Biochemist: What is the target, and where does the antibody Fv sit on it?

Structural biologist: It is the epsilon subunit of the acetyl-CoA decarbonylase/synthase complex from TACK group archaea, possibly just one domain. The site is mostly loops, with some helix and strand. The structures are models, so every effect on binding is a prediction, not a measurement.

Biochemist: Here is the target: MIMMAAVTPWQWGNVPGPRTANVLRPEVAGKMIKAAKRPLLIVGGALLEWRFNGRPLIDFALELGKRGIPIVATSNTLKAFLEKGFDKVLVMSLVDVVNRLQDPKWSLDGKGPYTHVIFLGISYQFESQVLSTLKNFAPHLITISLDRFYHPNASFSFNNLSEKEWGEALNEVLKTI

And the starting Fv: VH: QVQLQESGPGLVAPSQSLSITCTVSGFSLTSYAVNWVRQPPGKGLEWLGMISSSGSTYYNSALKSRLSISKDNSKSQVFLKMNSLHTDDTARYYCAREFENFFKYWGQGTTLTVSS VL: DIVLTQSPASLSASVGETVTITCRASGNIRARVAWYQQKQGKSPQLLVYYAALLADGVPSRFSGSGSGTQYSLKINSLQPEDFGSYYCQHTYDGTSTFGGGTKLEIK

Predicted starting complex, target first:
């Protein structure tokens, strides 16, 4: 499938190196998450509102969590995880976890720094700001946005997707991980 | 199956021009970019340029004034032309098809010797 | 333009050893990096893309890692067929650049 981003990025930023995210095919996103040595999933409040393939978006996060990917629950998402019978999440504000991630020695478990930080269910403007901060101040991290709209400040992002395309993309990620 | 094959003149005198053809099969030039890479004897790989699926071209800035890449989609051919040849242009010339922004599919290459 | 500096330029190692080849970029290339193997007289072969993903058919003794400006290719338990030259590559916005290469000789 050729959904390659021959598309020029939405806008330029004043940052060193490539100005745009690598656009991921869903299969490649899944392979990358599976191969990540020290992944971390950070979820935001839109996890409670958004859906994929008619399913609550939290179900996607749960599948990653069940595979051992640590989850930072932000924006009062903890209750939703508990209602799904899943309590292996750490509660932090998005600002707090982003500040911690700037330290290349920090981790939740003390077992060395994270390699890949995965973002899901965060409003566009807030996620863009967080990704810009990490791009500039945490170059040791590879950031992956799995949200529906293109995030140029991520290392890797989907292109802009329709709701149907996004549901298909997330489902393909689940099949690949 | 994806295949690329380079063909060129083999031996060319200095100051003349080079034309190398990359003939492709197993994919459409309207769907994939093709890149050109050369390798002087005993030396490393040097990217020369690319033509996108839409026909946009990009060149190595150090060689830009002497290079031209074009294609004929209906004939499945990509063309590399280089003017004002020097002996330093002696190299093996490859074409390669894009895979996830990198080069998975390569031709065998064709050798160009620039000698008087 | 991004410049890639590979090190070492050459190395020798014995079968069964583990070696690491590094690629330093002049700026943050955000994992948009590939590694190639080239055996003498042959076309390059893609080993790793996006810093850490193995291309199809590449043995698991090869691995890539890194972020920011520093990237590495690691070869565990060297085999006789692993000698040759290795190149890192960065691509961005239609353009590409290669590292200077590393020649790996098996003792």
């Amino acid at each position: 499938m050729i959904m390659m981003a021959a598309v020029t990025p939405w806008q330029w930023g004043n940052v060193p190196g490539p100005r745009t995210a690598n656009v991921l095919r869903p299969e490649v996103a899944g392979k990358m998450i599976k191969a990540a040595k020290r992944p971390l999933l950070i979820v935001g409040g839109a996890l409670l509102e958004w859906r994929f393939n008619g399913r609550p978006l939290i179900d996607f996060a749960l599948e990653l969590g069940k595979r051992g990917i640590p989850i930072v629950a932000t924006s009062n998402t903890l209750k939703a995880f508990l209602e799904k019978g899943f309590d292996k999440v750490l509660v932090m504000s998005l600002v707090d976890v982003v500040n911690r991630l700037q330290d290349p020695k920090w981790s939740l478990d003390g077992k060395g720094p994270y390699t890949h930080v995965i973002f899901l269910g965060i409003s566009y403007q807030f996620e863009s700001q967080v990704l810009s901060t990490l791009k500039n101040f945490a170059p040791h991290l590879i950031t992956i946005s799995l949200d529906r709209f293109y995030h140029p400040n991520a290392s890797f992002s989907f292109n802009n997707l329709s709701e149907k395309e996004w549901g298909e993309a997330l489902n393909e990620v689940l099949k690949t991980i | 199956q994806v295949q690329l094959q380079e063909s060129g003149p083999g031996l060319v005198a200095p100051s003349q021009s080079l034309s190398i053809t990359c003939t492709v099969s197993g994919f459409s030039l309207t769907s994939y970019a093709v890149n050109w890479v050369r390798q002087p004897p005993g030396k490393g790989l040097e990217w020369l340029g690319m033509i996108s699926s839409s026909g946009s071209t990009y060149y190595n800035s150090a060689l830009k004034s002497r290079l031209s890449i074009s294609k004929d989609n209906s004939k499945s051919q990509v063309f590399l032309k280089m003017n004002s040849l020097h002996t330093d242009d002696t190299a093996r010339y490859y074409c390669a098809r894009e895979f996830e922004n990198f080069f998975k599919y390569w031709g065998q290459g064709t050798t160009l010797t620039v000698s008087s | 333009d991004i410049v890639l500096t590979q090190s070492p330029a050459s190395l020798s190692a014995s079968v069964g050893e583990t070696v690491t080849i590094t690629c330093r970029a002049s700026g943050n290339i955000r994992a948009r990096v590939a590694w190639y193997q080239q055996k003498q007289g042959k076309s390059p072969q893609l080993l790793v893309y996006y810093a850490a993903l193995l291309a199809d058919g590449v043995p698991s003794r090869f691995s890539g890692s890194g972020s920011g400006t520093q990237y590495s290719l690691k070869i565990n338990s060297l085999q006789p067929e692993d000698f040759g030259s290795y190149y890192c590559q960065h691509t961005y916005d239609g353009t590409s650049t290669f590292g200077g290469g590393t020649k790996l000789e098996i003792k």

Numbering runs sequentially along each chain, and residues without a VH or VL label are the target's. What happens with VL Thr91Ser, Gly94Asn and Thr95Gln?

Structural biologist: None of these CDR-L3 residues has a steady partner. The mutant is predicted to be beneficial and becomes the running best. The new residues make no lasting contact either, but VH Asn101 and VL Tyr50 gain hydrogen bonds to Asn22, suggesting an indirect effect.

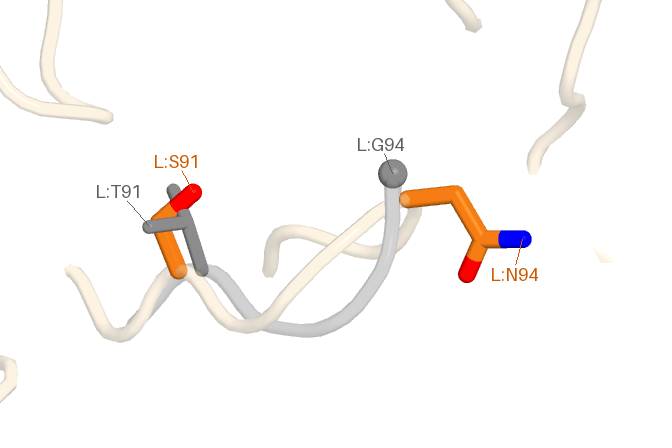
VL Gly94Asn and Thr91Ser, with old side chains gray and new ones orange; target residues, blue in other close-ups, are too distant to appear. The close-ups each come from a single predicted structure, whose polar contacts are dashed; only those that persist from model to model count as bonds in the text.

Biochemist: Building on that, what about VH Asn101Tyr with VL Arg32Asn and Ser91Gly?

Structural biologist: VH Asn101 hydrogen-bonds to Asn22, VL Arg32 rests against Asn22 and bonds to the Thr20 and Ala21 backbone, and VL Ser91 has no partner. The modelled interaction gets weaker. The tyrosine lies against Trp12 and Asn22, and the new asparagine bonds to Asn22, but the Fv shifts and VL Arg30 loses Lys135 and Asn153. That displacement may be the cost.

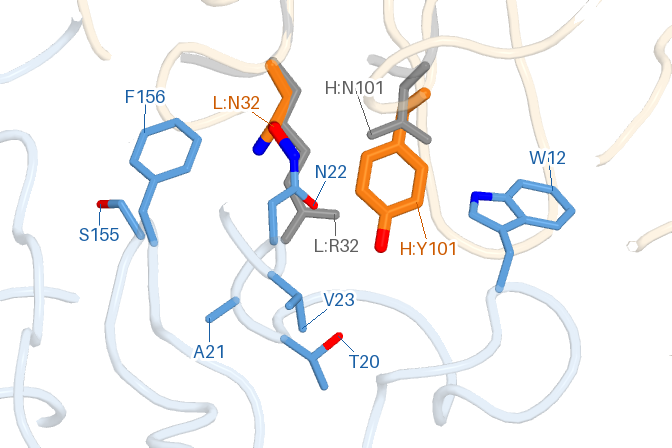
VL Arg32Asn and VH Asn101Tyr, with target Trp12, Thr20, Ala21 and Asn22.

Biochemist: And VL Arg32Ser alone?

Structural biologist: This removes the same CDR-L1 arginine from Thr20, Ala21 and Asn22. It is predicted to improve binding and is carried forward. Serine hydrogen-bonds to Asn22 while VH Asn101 and VL Tyr50 stop doing so, and VL Tyr92 moves from Pro18 to Thr20. A small polar residue probably lets the Fv settle into a better position.

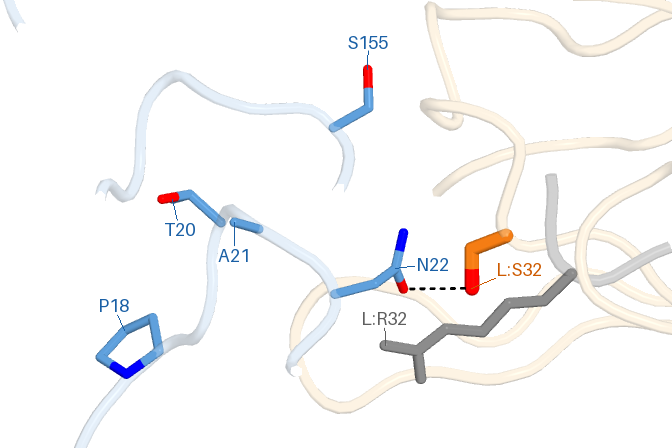
VL Arg32Ser, with target Pro18, Thr20, Ala21 and Asn22.

Biochemist: What does VL Ala31Thr do next door?

Structural biologist: The alanine nestles against Ile142 and Phe156. The modelled interface deteriorates. Threonine keeps only Ile142, and despite gains elsewhere, framework VL Ser67 loses His140 and Ile142. This hydrophobic spot may be too tight for a branched, polar side chain.

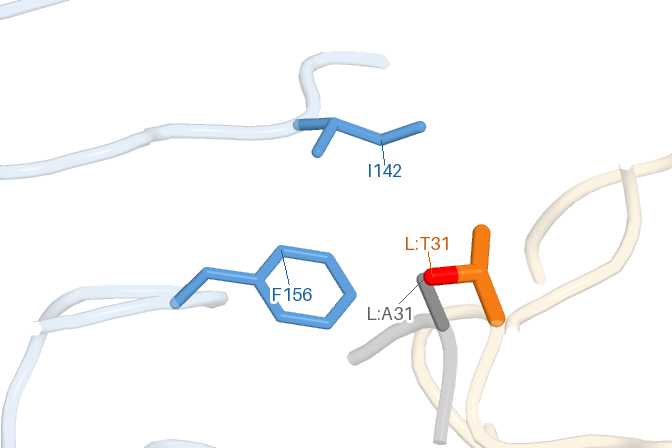
VL Ala31Thr, with target Ile142 and Phe156.

Biochemist: How about VH Ser54Asp with VL Arg30Met and Asn94Gly?

Structural biologist: VH Ser54 hydrogen-bonds to Asn14, and VL Asn94 grazes Gly17 through Arg19. VL Arg30 bonds to the backbone of Thr20, Asn153 and Ala154, lying against Ser155 and the like-charged Lys135. The mutant is predicted to be neutral, so the running best stands. The Fv shifts, with aspartate and glycine disengaged. Methionine touches Arg19, Lys135 and Ser155, and its backbone bonds to Asn22. Packing and reduced repulsion may offset the lost bonds.

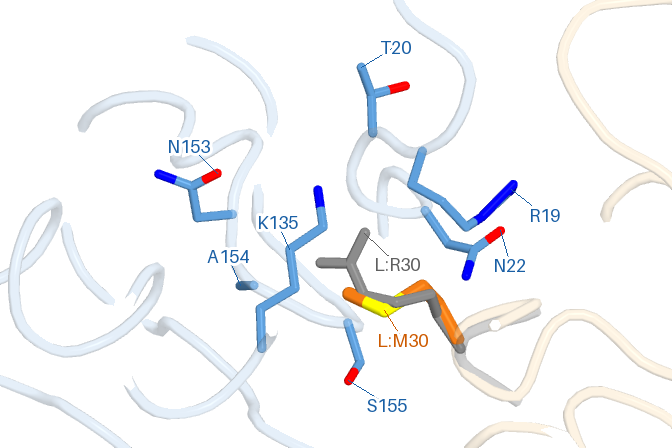
VL Arg30Met, with target Arg19, Asn22, Lys135 and Ser155.

Biochemist: And VH Tyr32Lys with VL Tyr49Gln and Asn94Thr?

Structural biologist: VH Tyr32 has no steady contact, framework VL Tyr49 brushes Val28 and Lys31, and VL Asn94 skims the Pro18 loop. The combination is predicted to be strongly deleterious. Lysine just reaches Gln11, glutamine has no partner, threonine meets Trp12, and VL Tyr92 loses Thr20. These changes hardly explain so large an effect; perhaps the replaced tyrosines support the binding loops.

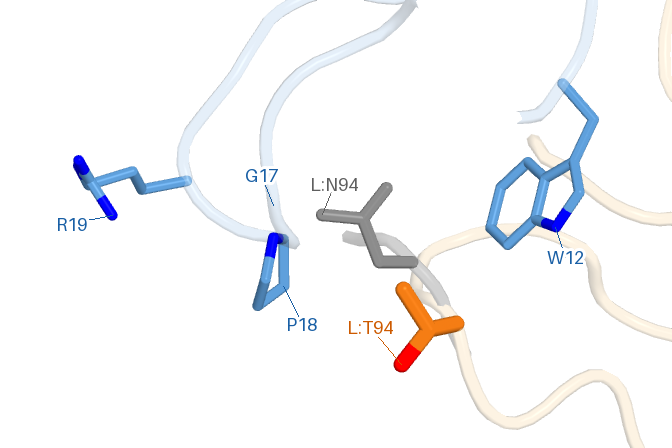
VL Asn94Thr, with target Trp12, Gly17, Pro18 and Arg19.

Biochemist: What of VH Thr30Ser with VL Arg30Ala and Tyr49Pro?

Structural biologist: VH Thr30 is unengaged, VL Arg30 holds the target backbone, and VL Tyr49 brushes the helix. This is predicted to impair binding severely. No reliable placement emerges, so new contacts are unknown. Alanine cannot supply arginine's side-chain bonds, and proline may distort the framework.

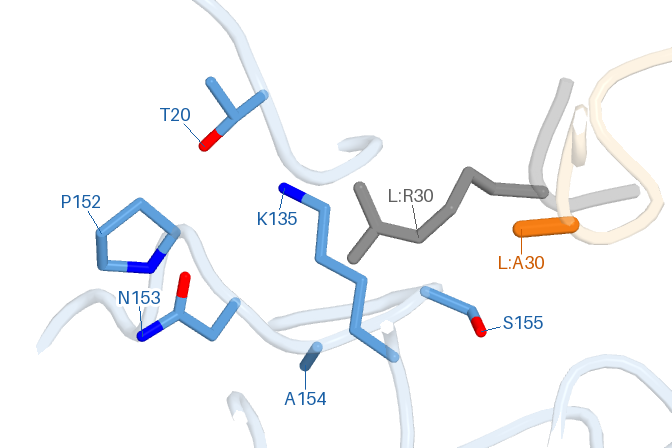
VL Arg30Ala, with target Thr20, Lys135, Asn153 and Ala154.

Biochemist: Suppose VH Ser54Asp and VL Asn94Gly come with VL Ser32Asn?

Structural biologist: The VH serine bonds to Asn14, the VL serine to Asn22, and VL Asn94 grazes the Pro18 loop. The modelled interaction weakens. VL Asn32 keeps the Asn22 bond and adds Pro18, while the other two lack partners. The Fv moves, separating VL Tyr92 from Thr20. Since those two also appear in a neutral mutant, suspicion falls on VL Asn32, though nothing isolates it.

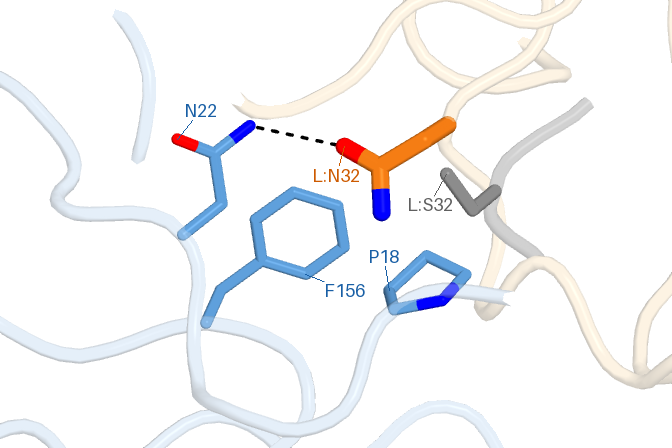
VL Ser32Asn, with target Pro18, Asn22 and Phe156.

Biochemist: What about VL Ala52Ile?

Structural biologist: This CDR-L2 alanine has no lasting contact. The modelled interface improves, and the swap joins the running best. Isoleucine reaches Ala35 on the helix, probably burying more nonpolar surface.

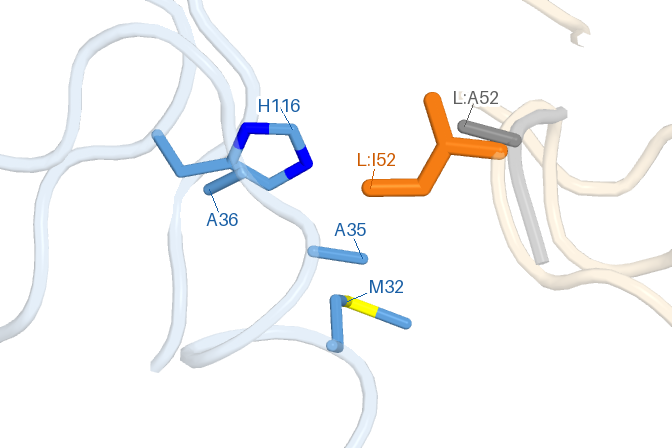
VL Ala52Ile, with target Met32, Ala35, Ala36 and His116.

Biochemist: And VL Leu53Ile beside it?

Structural biologist: Leucine lies against Lys31 and Met32. Predicted binding is essentially unchanged, so leucine stays. Its isomer keeps both contacts, and VL Ile52 also reaches Ala36. Either aliphatic shape seems to fit.

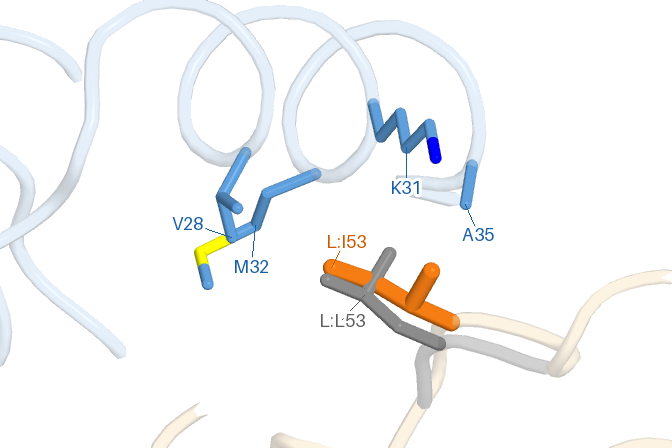
VL Leu53Ile, with target Val28, Lys31, Met32 and Ala35.

Biochemist: How does VH Ala33Gly fare with VL Asp93Glu and Asn94Gly?

Structural biologist: The VH Ala33 backbone bonds to Gln11, VL Asp93 rests on Pro18, and VL Asn94 now grazes Gly13. The mutant is predicted to be neutral and is set aside. Neither glycine engages, but glutamate bonds to Thr20, and the shifted VL gains contacts with Gly17 and Pro18, apparently an even trade.

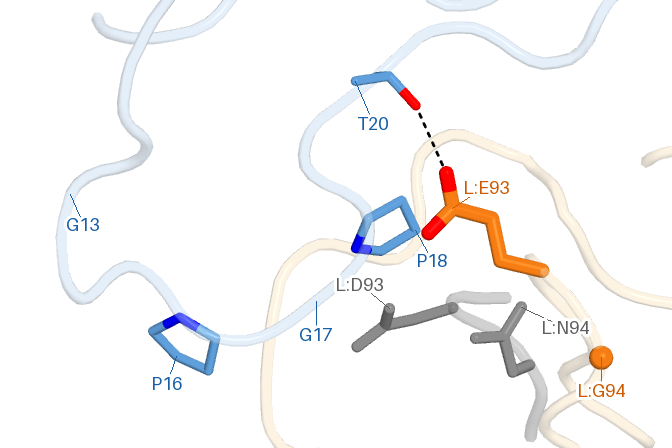
VL Asp93Glu and Asn94Gly, with target Gly13, Gly17, Pro18 and Thr20.

Biochemist: And VH Ser52Ala in CDR-H2?

Structural biologist: The serine hydrogen-bonds to Asn14. The modelled interaction is about as strong, and serine stays. Alanine touches Gly13 instead, so that bond looks dispensable.

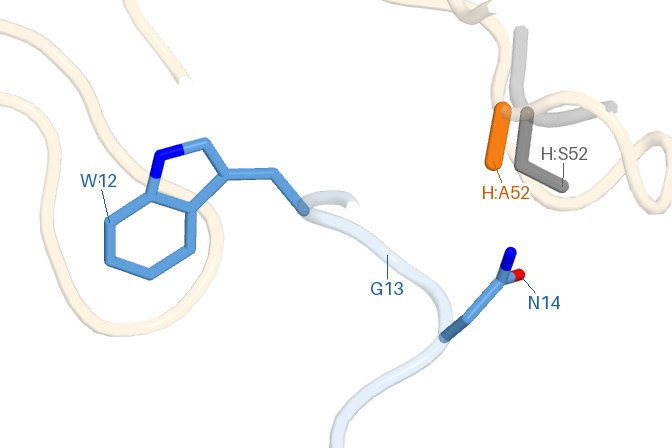
VH Ser52Ala, with target Trp12, Gly13 and Asn14.

Biochemist: What does VH Ser31Asp do?

Structural biologist: This CDR-H1 serine bonds to Gln11 through its backbone. The swap is predicted to be neutral and is not kept. Aspartate has no steady partner, suggesting the bond contributes little.

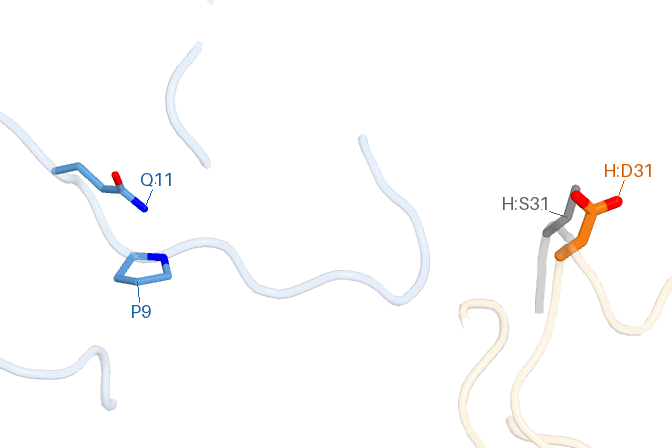
VH Ser31Asp, with target Pro9 and Gln11.

Biochemist: And VH Thr30Val?

Structural biologist: Threonine makes no stable target contact. The modelled interface is no better or worse, leaving the running best in place. Valine is equally unengaged, which probably explains it.

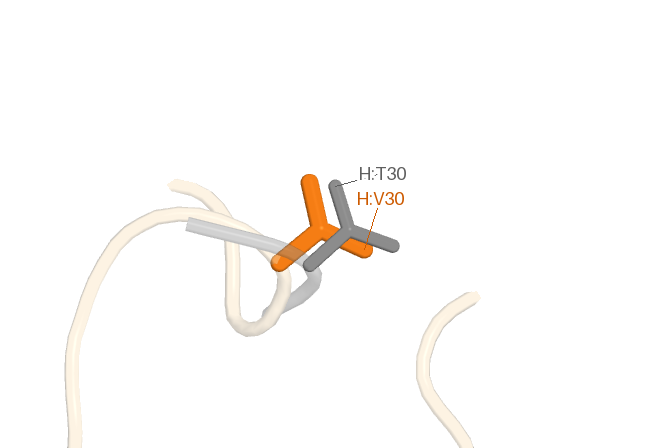
VH Thr30Val, with no target residue near enough to draw.

Biochemist: What about VH Ser53Ile and Tyr58Trp with VL Leu53Trp?

Structural biologist: VH Ser53 bonds to Asn14, VH Tyr58 skims Gly13, and VL Leu53 covers Lys31 and Met32. The modelled interaction gets far weaker, with no dependable arrangement to inspect. All three swaps add bulk, so crowding is plausible, but none can be singled out.

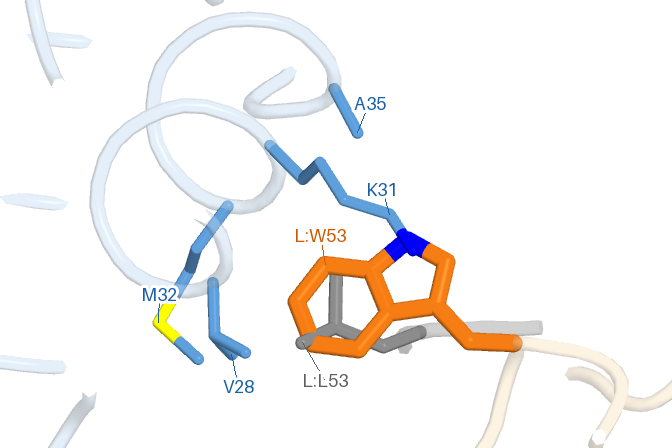
VL Leu53Trp, with target Val28, Lys31, Met32 and Ala35.

Biochemist: And VH Ser53Asp alone?

Structural biologist: Again the serine's partner is Asn14. The swap is predicted to be neutral and is not adopted. Aspartate bonds to Asn14 and Thr8, and other VH residues meet Gln11 and Trp12. The cost of desolvating a charge may cancel those gains.

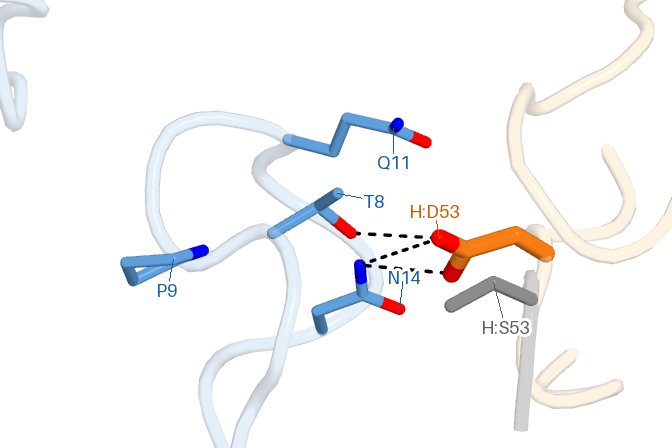
VH Ser53Asp, with target Thr8, Pro9, Gln11 and Asn14.

Biochemist: Which design comes out best overall?

Structural biologist: The one carrying VL Arg32Ser, Ala52Ile, Thr91Ser, Gly94Asn and Thr95Gln. It has a confidently modelled interface and is predicted to bind far better than the start.

Its sequence is: VH: QVQLQESGPGLVAPSQSLSITCTVSGFSLTSYAVNWVRQPPGKGLEWLGMISSSGSTYYNSALKSRLSISKDNSKSQVFLKMNSLHTDDTARYYCAREFENFFKYWGQGTTLTVSS VL: DIVLTQSPASLSASVGETVTITCRASGNIRASVAWYQQKQGKSPQLLVYYAILLADGVPSRFSGSGSGTQYSLKINSLQPEDFGSYYCQHSYDNQSTFGGGTKLEIK

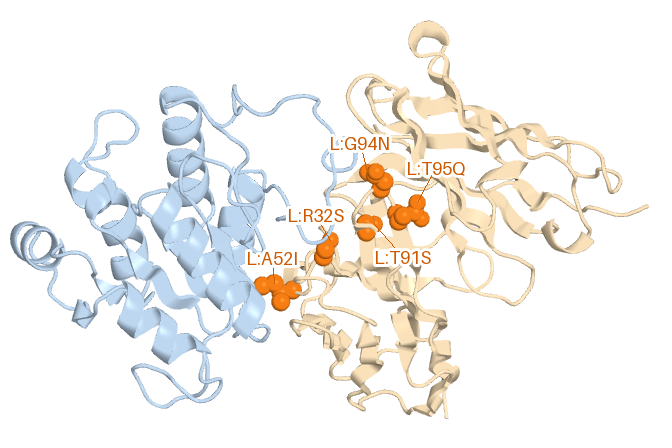
The whole final complex, target pale blue and Fv pale orange, with side chains that differ from the start as orange spheres.

Biochemist: So what does this target want from a binder?

Structural biologist: The predictions favor an interface led by VL: small polar VL Ser32 at Asn22, tiny VL Ala31 against Ile142 and Phe156, and aliphatic side chains at VL 52 and 53 along the helix. The CDR-L3 swaps help as a group. VL Arg30 bonds to the target backbone, though methionine is tolerated in one combination.

Aromatic VL Tyr50 spans Leu24, Val28, Met32 and Phe156, VH Glu100 forms a salt bridge with Arg25, and VL Ser67 and Gly68 bond to the His140 and Pro139 backbone, although no swap tests these. Single swaps in the VH loops near Gln11 and Asn14 matter little.

The predictions argue against threonine at VL 31 and favor serine over arginine, and probably asparagine, at VL 32. With blame less certain, they also disfavor combinations that replace VL Tyr49 or add several bulky residues at once.